# Nanobody design against a Streptomyces DUF1877 family protein

The target is a DUF1877 family protein from Streptomyces.

Target sequence: MSLLVEVFVREPDGKRRILDVPDGVYQSGGFESWRTTVWGSEFVRSLGARFLPVLAEDDLYVEAEDVPGFQREVALLRSRLDEFAHGTHRPRTVEEHRHQIDTRLRIIEESSRKALEIGGGVLIW

Starting nanobody, numbered sequentially along the chain: EVQLVESGGGLVQPGRSLTLSCAASGFIIDDVRMGWYRQAPGKQRELVAAILDSSTQLADSVKGRFTISRDNAKNSIYLQMNSLRPEDTALYYCARRLRIGGKLGIVWGQGTQVTVSS

Predicted structure:
């Protein structure tokens, strides 16, 4: 089972509504083990990340007001991608690991952009 | 009192289908992450399917064969199991994730046995 990246809105009654995605849209946030080995890693925590490390202990809800801060966190991680890949657990080559991390950061980035456009949030679960 | 009651298990031949039900009482399931787990003899309990709002996830081993759904009016979740295989034999549990004092825990049902044998 893998992590799923969703966009949601809050309805007037406070309930969240997760947006449907078109068939074939890749929404992966990585392997389930990445909660602790990637997103909750010492590398990510050492950069002062405050959103993605939540995945080590819970699902991540990024409310609309926090989306800009989350976008900055994701951009920071992307700017340090080589260090990220070298500094985290990997079952294969560092280049494959780098590619896998980069792919998921881009998915998260795209979902965050969509959330911002509609005044919604990001859920990773 | 929070309760989860599973039903619908049984003995079936490979390739057949079963639907498991989990009736919840003592809480409203609408916005709660719910899941189905299974435990084969001598194995660890593993997550099979999860549902949160309208979104669902399935373990790789059951993708394309199993479906999880929710009926808020009946306060219940379901596991539709198609194309059953002997390796699906397990005790199946309904589960609710619950935060207590800032920590996540899991509330379990009693389980319903599924046995797939020729």
């Amino acid at each position: 089972m893998s992590l799923l990246v969703e966009v949601f809105v809050r309805e007037p009654d406070g309930k969240r509504r997760i947006l449907d995605v078109p068939d074939g849209v890749y929404q992966s946030g990585g392997f389930e083990s990445w909660r602790t080995t990637v997103w909750g890693s010492e590398f990510v925590r050492s950069l002062g990340a405050r959103f993605l490390p939540v995945l080590a202990e819970d699902d991540l809800y990024v409310e609309a007001e926090d989306v800009p801060g989350f976008q900055r966190e994701v951009a920071l991680l992307r700017s340090r991608l080589d260090e990220f890949a070298h500094g985290t657990h990997r079952p294969r080559t560092v280049e494959e690991h780098r590619h896998q991390i980069d792919t998921r950061l881009r998915i998260i980035e795209e979902s965050s952009r969509k959330a911002l456009e509609i005044g919604g949030g990001v859920l990773i679960w | 009192e929070v309760q989860l009651v599973e039903s619908g298990g049984g003995l079936v031949q490979p390739g057949r289908s079963l639907t498991l039900s989990c009736a919840a009482s003592g809480f409203i399931i609408d916005d709660v992450r719910m899941g189905w787990y299974r435990q084969a003899p001598g194995k660890q309990r593993e997550l099979v399917a999860a549902i949160l709002d309208s979104s669902t996830q399935l373990a790789d081993s059951v993708k394309g064969r199993f479906t999880i759904s929710r009926d808020n009016a009946k306060n219940s979740i379901y596991l539709q199991m198609n194309s059953l295989r002997p390796e699906d034999t397990a005790l199946y549990y309904c589960a609710r994730r619950l935060r207590i004092g800032g920590k996540l825990g899991i509330v379990w049902g009693q389980g319903t046995q599924v046995t797939v044998s020729s």

All structures and binding outcomes here are computer predictions, not measurements.

## 1. L to K at position 104

The bottom line on L to K at position 104, in the binder's CDR3: predicted binding is essentially unaffected. L104 only grazes target E57 and D58, and the lysine makes no lasting contact despite its complementary charge. Small gains elsewhere, including a hydrogen bond from binder D53 to target Y61, bring no net benefit. The starting design remains the running best.

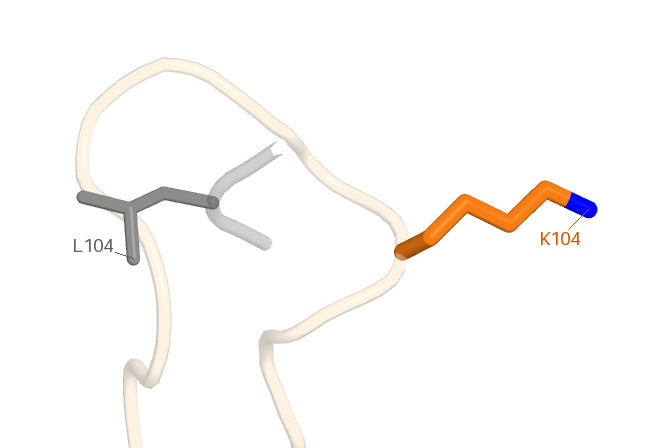
L to K at position 104, with the old binder overlaid on the new pose, the old side chain gray and the new one orange; target residues, blue in other close-ups, are too distant to draw. Each close-up shows one of several predicted models, with close polar atoms joined by dashes; the discussion ignores those that don't recur across predictions.

## 2. L to E at position 52

In this binder, L to E at position 52, in CDR2, sharply reduces predicted binding. L52 rests against target L123 and W125, whereas the glutamate variant cannot be placed reliably on the target. Burying a charge against these nonpolar side chains is probably costly. L52 stays.

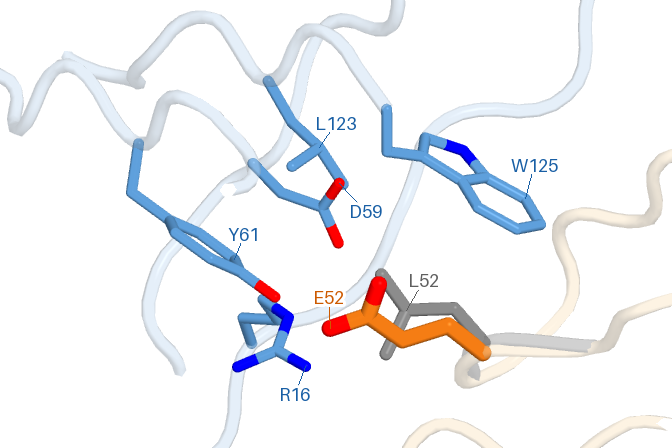
L to E at position 52, overlaid on the earlier design's pose, with target R16, D59, Y61, L123 and W125.

## 3. R to Y at position 33

Against the target, the form with R to Y at position 33, in CDR1, is predicted to perform worse than the running best. R33 lies against target W125 and forms a salt bridge with target D59, though it sits near the like charge of target R35. Tyrosine keeps only the W125 contact, and the bridge from binder R99 to target D58 also disappears. Binder D53 and L104 gain contacts with target Y61 and R35, respectively, so the cause of the decline is hard to isolate. R33 stays.

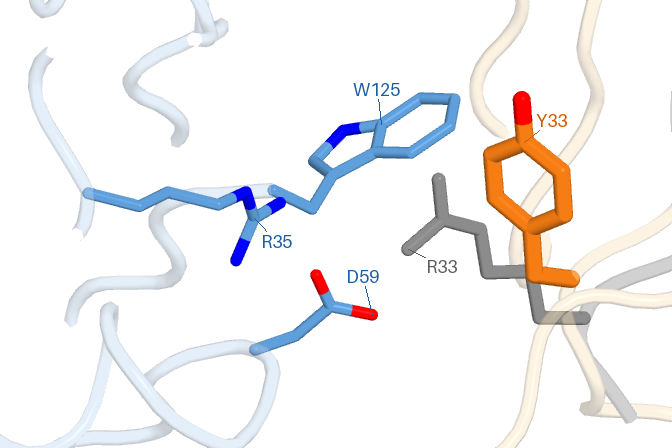
R to Y at position 33, with target R35, D59 and W125.

## 4. L to Q at position 52

Changing L to Q at position 52 makes predicted binding much weaker. No trustworthy binding arrangement emerges, and the mutation is dropped. Glutamine resembles glutamate but is neutral, so charge alone cannot explain both losses. A polar, flexible side chain seems a poor substitute for leucine against target L123 and W125.

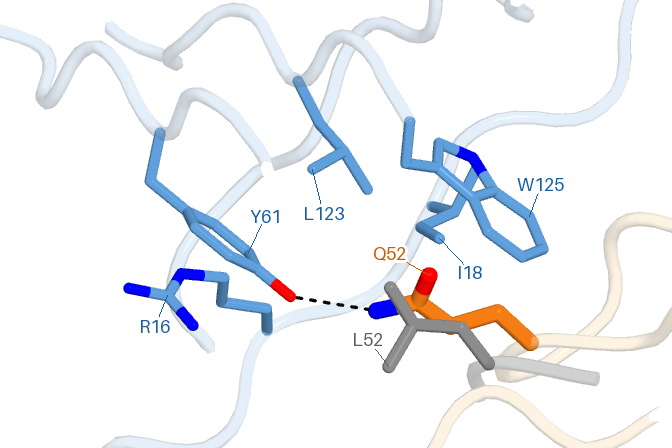
L to Q at position 52, with target R16, I18, Y61, L123 and W125.

## 5. R to F at position 33

Once R to F at position 33 is introduced, the modelled interaction persists largely unaltered. Like tyrosine, phenylalanine keeps the contact with target W125 while the salt bridges to target D58 and D59 vanish. Those bridges therefore appear dispensable here, perhaps offset by less repulsion from target R35. Tyrosine's extra hydroxyl may be its liability, although the contacts do not show how. With no gain, R33 is retained.

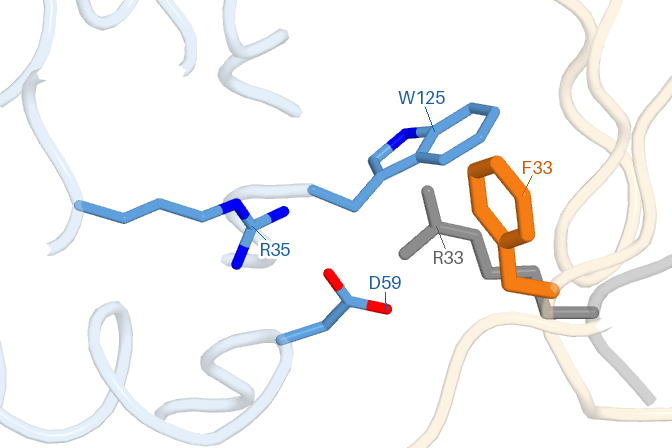
R to F at position 33, with target R35, D59 and W125.

## 6. L to M at position 52

When L to M at position 52 is introduced into the running best, predicted binding declines steeply. The variant has no dependable placement and is set aside. Methionine is nonpolar but longer and unbranched, which suggests that the surface of target L123 and W125 selects for shape as well as hydrophobicity.

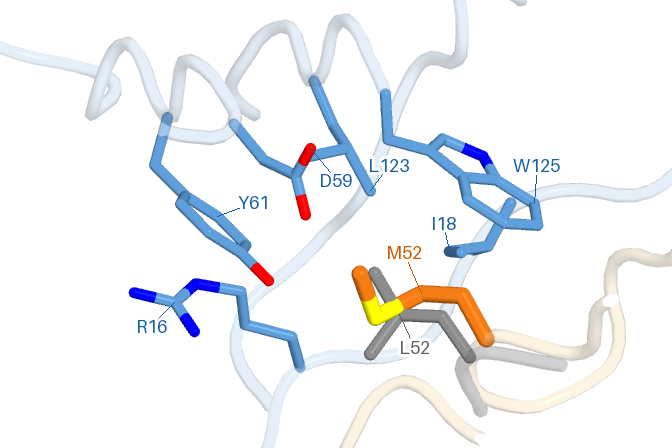
L to M at position 52, with target R16, I18, D59, Y61, L123 and W125.

## 7. L to S at position 52

The bottom line on L to S at position 52 is far poorer predicted binding. The geometry of the complex becomes uncertain, leaving no new contacts to interpret. Serine is probably too small and polar to cover target L123 and W125, and leucine is kept.

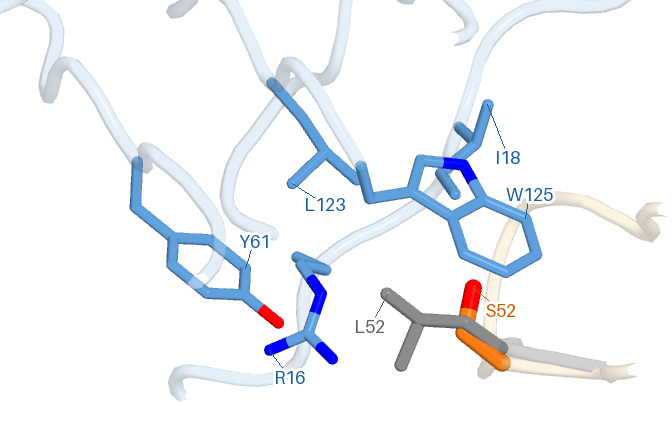
L to S at position 52, overlaid on the earlier design's pose, with target R16, I18, Y61, L123 and W125.

## 8. Q to Y at position 57

In this binder, Q to Y at position 57, in CDR2, greatly reduces computed binding. Q57 nestles against target M1, L4 and W125 and hydrogen-bonds to the W125 backbone, engaging both ends of the target chain. The tyrosine variant finds no convincing fit, plausibly because a bulky ring cannot reproduce the slender amide's geometry. Q57 stays.

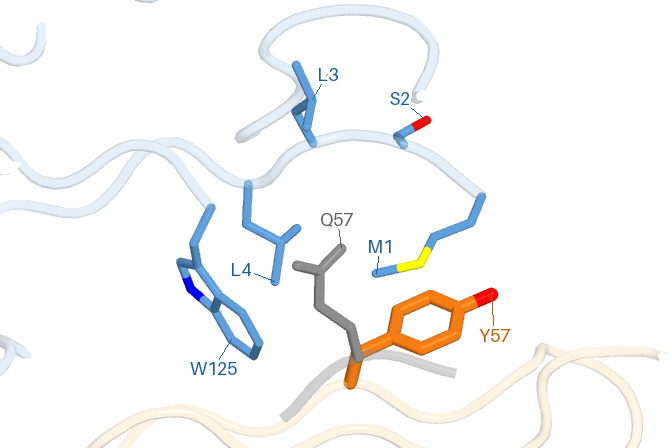
Q to Y at position 57, with target M1, S2, L3, L4 and W125.

## 9. L to I at position 52

Against the target, the form with L to I at position 52 is expected to perform on a par with the running best. Isoleucine touches target L123 and W125 just as leucine does. A branched, nonpolar side chain of this size appears to be what the site accepts. The running best is unchanged.

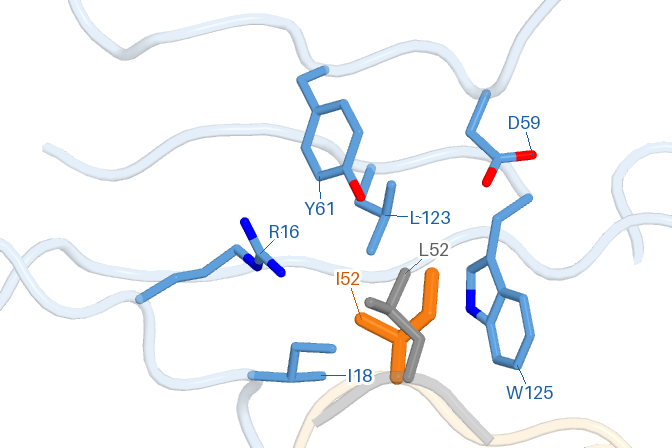
L to I at position 52, with target R16, I18, D59, Y61, L123 and W125.

## 10. S to M at position 54

Changing S to M at position 54, in CDR2, makes modelled binding far weaker. S54 only brushes target I18, yet the methionine variant cannot be positioned with any certainty. So light a contact does not explain the loss; the loop may need a small or polar residue to hold its shape. S54 stays.

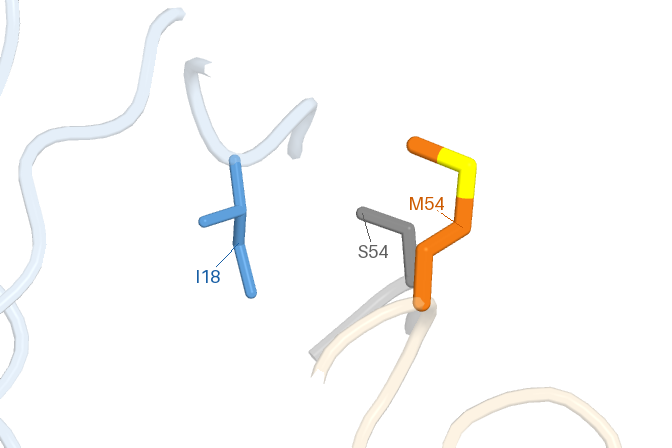
S to M at position 54, with target I18.

## 11. S to N at position 55

Once S to N at position 55 is introduced in CDR2, the predicted interaction weakens severely. S55 hydrogen-bonds to target E6 while sitting against target W125, and with asparagine no reliable complex emerges. Asparagine can also form hydrogen bonds, but its larger amide may not fit where the short hydroxyl does. The mutation is discarded.

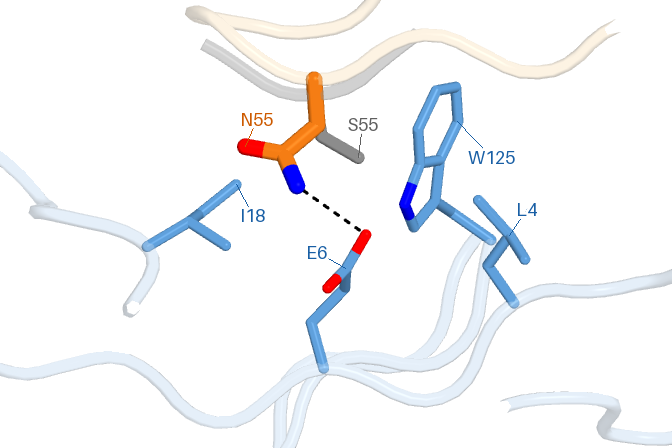
S to N at position 55, with target L4, E6, I18 and W125.

## 12. D to L at position 53

When D to L at position 53 is introduced into CDR2 of the running best, predicted binding improves. D53 forms a salt bridge with target R16 and touches target I18. Leucine gives up the bridge and lies against both residues. Arginine has a nonpolar stem, so this patch of target strand may reward a hydrophobic partner more than a carboxylate that must shed water.

Nearby, binder S55 adds packing against target E6 and a hydrogen bond to target W125, while binder Q57 gains a hydrogen bond to the backbone of target S2. This variant becomes the running best.

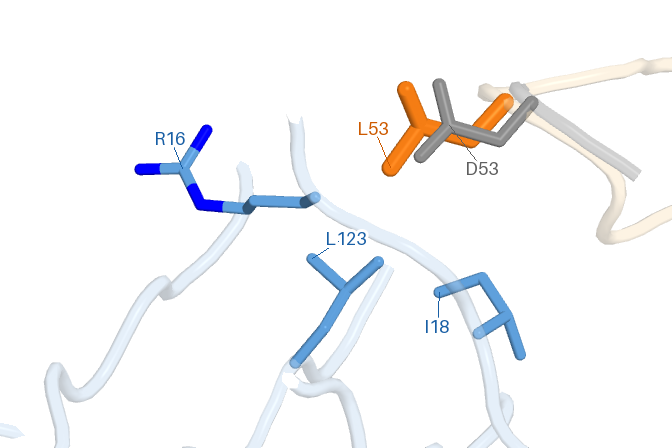
D to L at position 53, with target R16, I18 and L123.

## 13. I to T at position 28

The bottom line on I to T at position 28, in CDR1, is improved predicted binding. Neither residue makes a persistent contact with the target, so direct contacts do not explain the gain. An indirect effect on the loop's conformation is possible. T28 joins L53 in the running best.

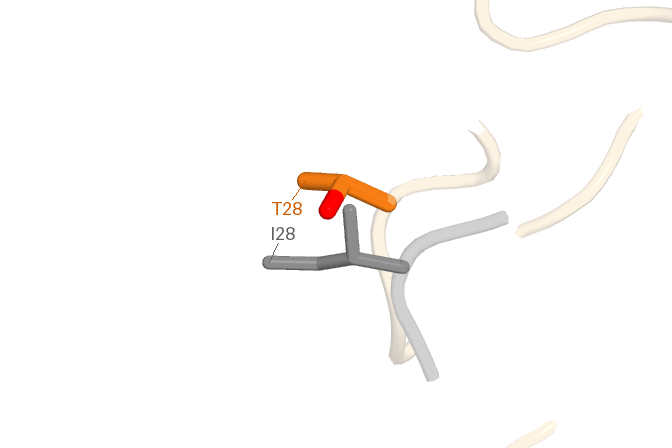
I to T at position 28, with no target residue near enough to draw.

## 14. L to F at position 98

In this binder, L to F at position 98, in CDR3, does not appreciably alter predicted binding. Neither side chain consistently reaches the target, so the larger ring apparently has nothing to engage. A salt bridge between binder R97 and target D58 is lost without evident cost. The mutation is not carried forward.

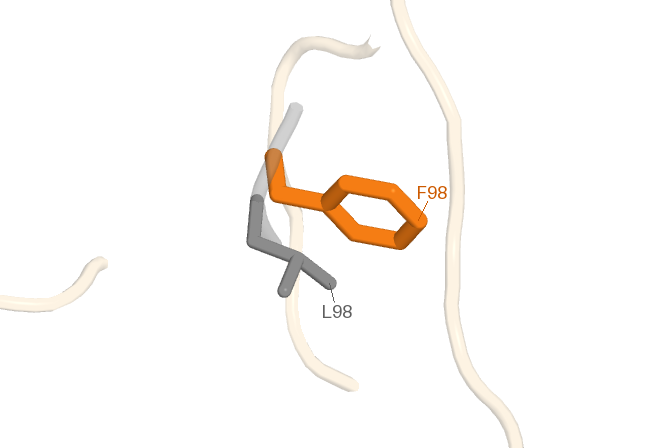
L to F at position 98, with no target residue near enough to draw.

## 15. L to T at position 52

Against the target, the form with L to T at position 52 is predicted to perform worse than the running best. Threonine still touches target W125 but no longer reaches target L123. Its branched shape may preserve part of leucine's fit. The decline is milder than with serine, though this binder also carries L53 and T28, so the comparison is imperfect. L52 stays.

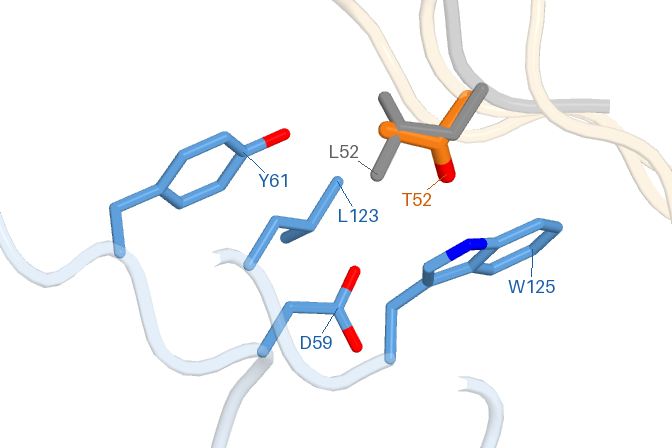
L to T at position 52, with target D59, Y61, L123 and W125.

## What this target wants from a binder

The best design overall carries D to L at position 53 and I to T at position 28, and its predicted binding is far better than that of the starting nanobody.

Final sequence: EVQLVESGGGLVQPGRSLTLSCAASGFTIDDVRMGWYRQAPGKQRELVAAILLSSTQLADSVKGRFTISRDNAKNSIYLQMNSLRPEDTALYYCARRLRIGGKLGIVWGQGTQVTVSS

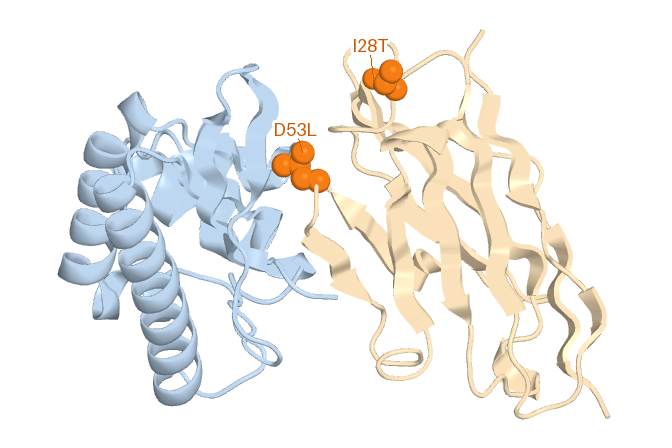
The whole final complex, with the target pale blue, the binder pale orange and the side chains that differ from the start as orange spheres.

The final interface is modelled with confidence and centres on target W125, which is surrounded by binder R33, A50, L52, S55 and Q57. Binder L47 covers target M1. Salt bridges link binder D30 to target K15, and binder R33, R97 and R99 to the acidic pair of target D58 and D59.

The predictions favor a closely fitted CDR2. Binder position 52 does best with leucine or isoleucine against target L123 and W125, and position 53 prefers leucine to aspartate against target R16 and I18. Small serines at positions 54 and 55 and glutamine at 57 are worth keeping, though each is compared with only one bulkier alternative. In CDR1, position 33 accepts arginine or phenylalanine, and threonine is favored over isoleucine at 28 for reasons that remain unclear.

The predictions argue against glutamate, glutamine, methionine, serine or threonine at binder position 52, tyrosine at 33 or 57, methionine at 54 and asparagine at 55. The mutations tried at 98 and 104 offer no computed advantage. Overall, shape and nonpolar packing around target W125 and I18 appear to matter more than preserving any one of the salt bridges lost in these steps.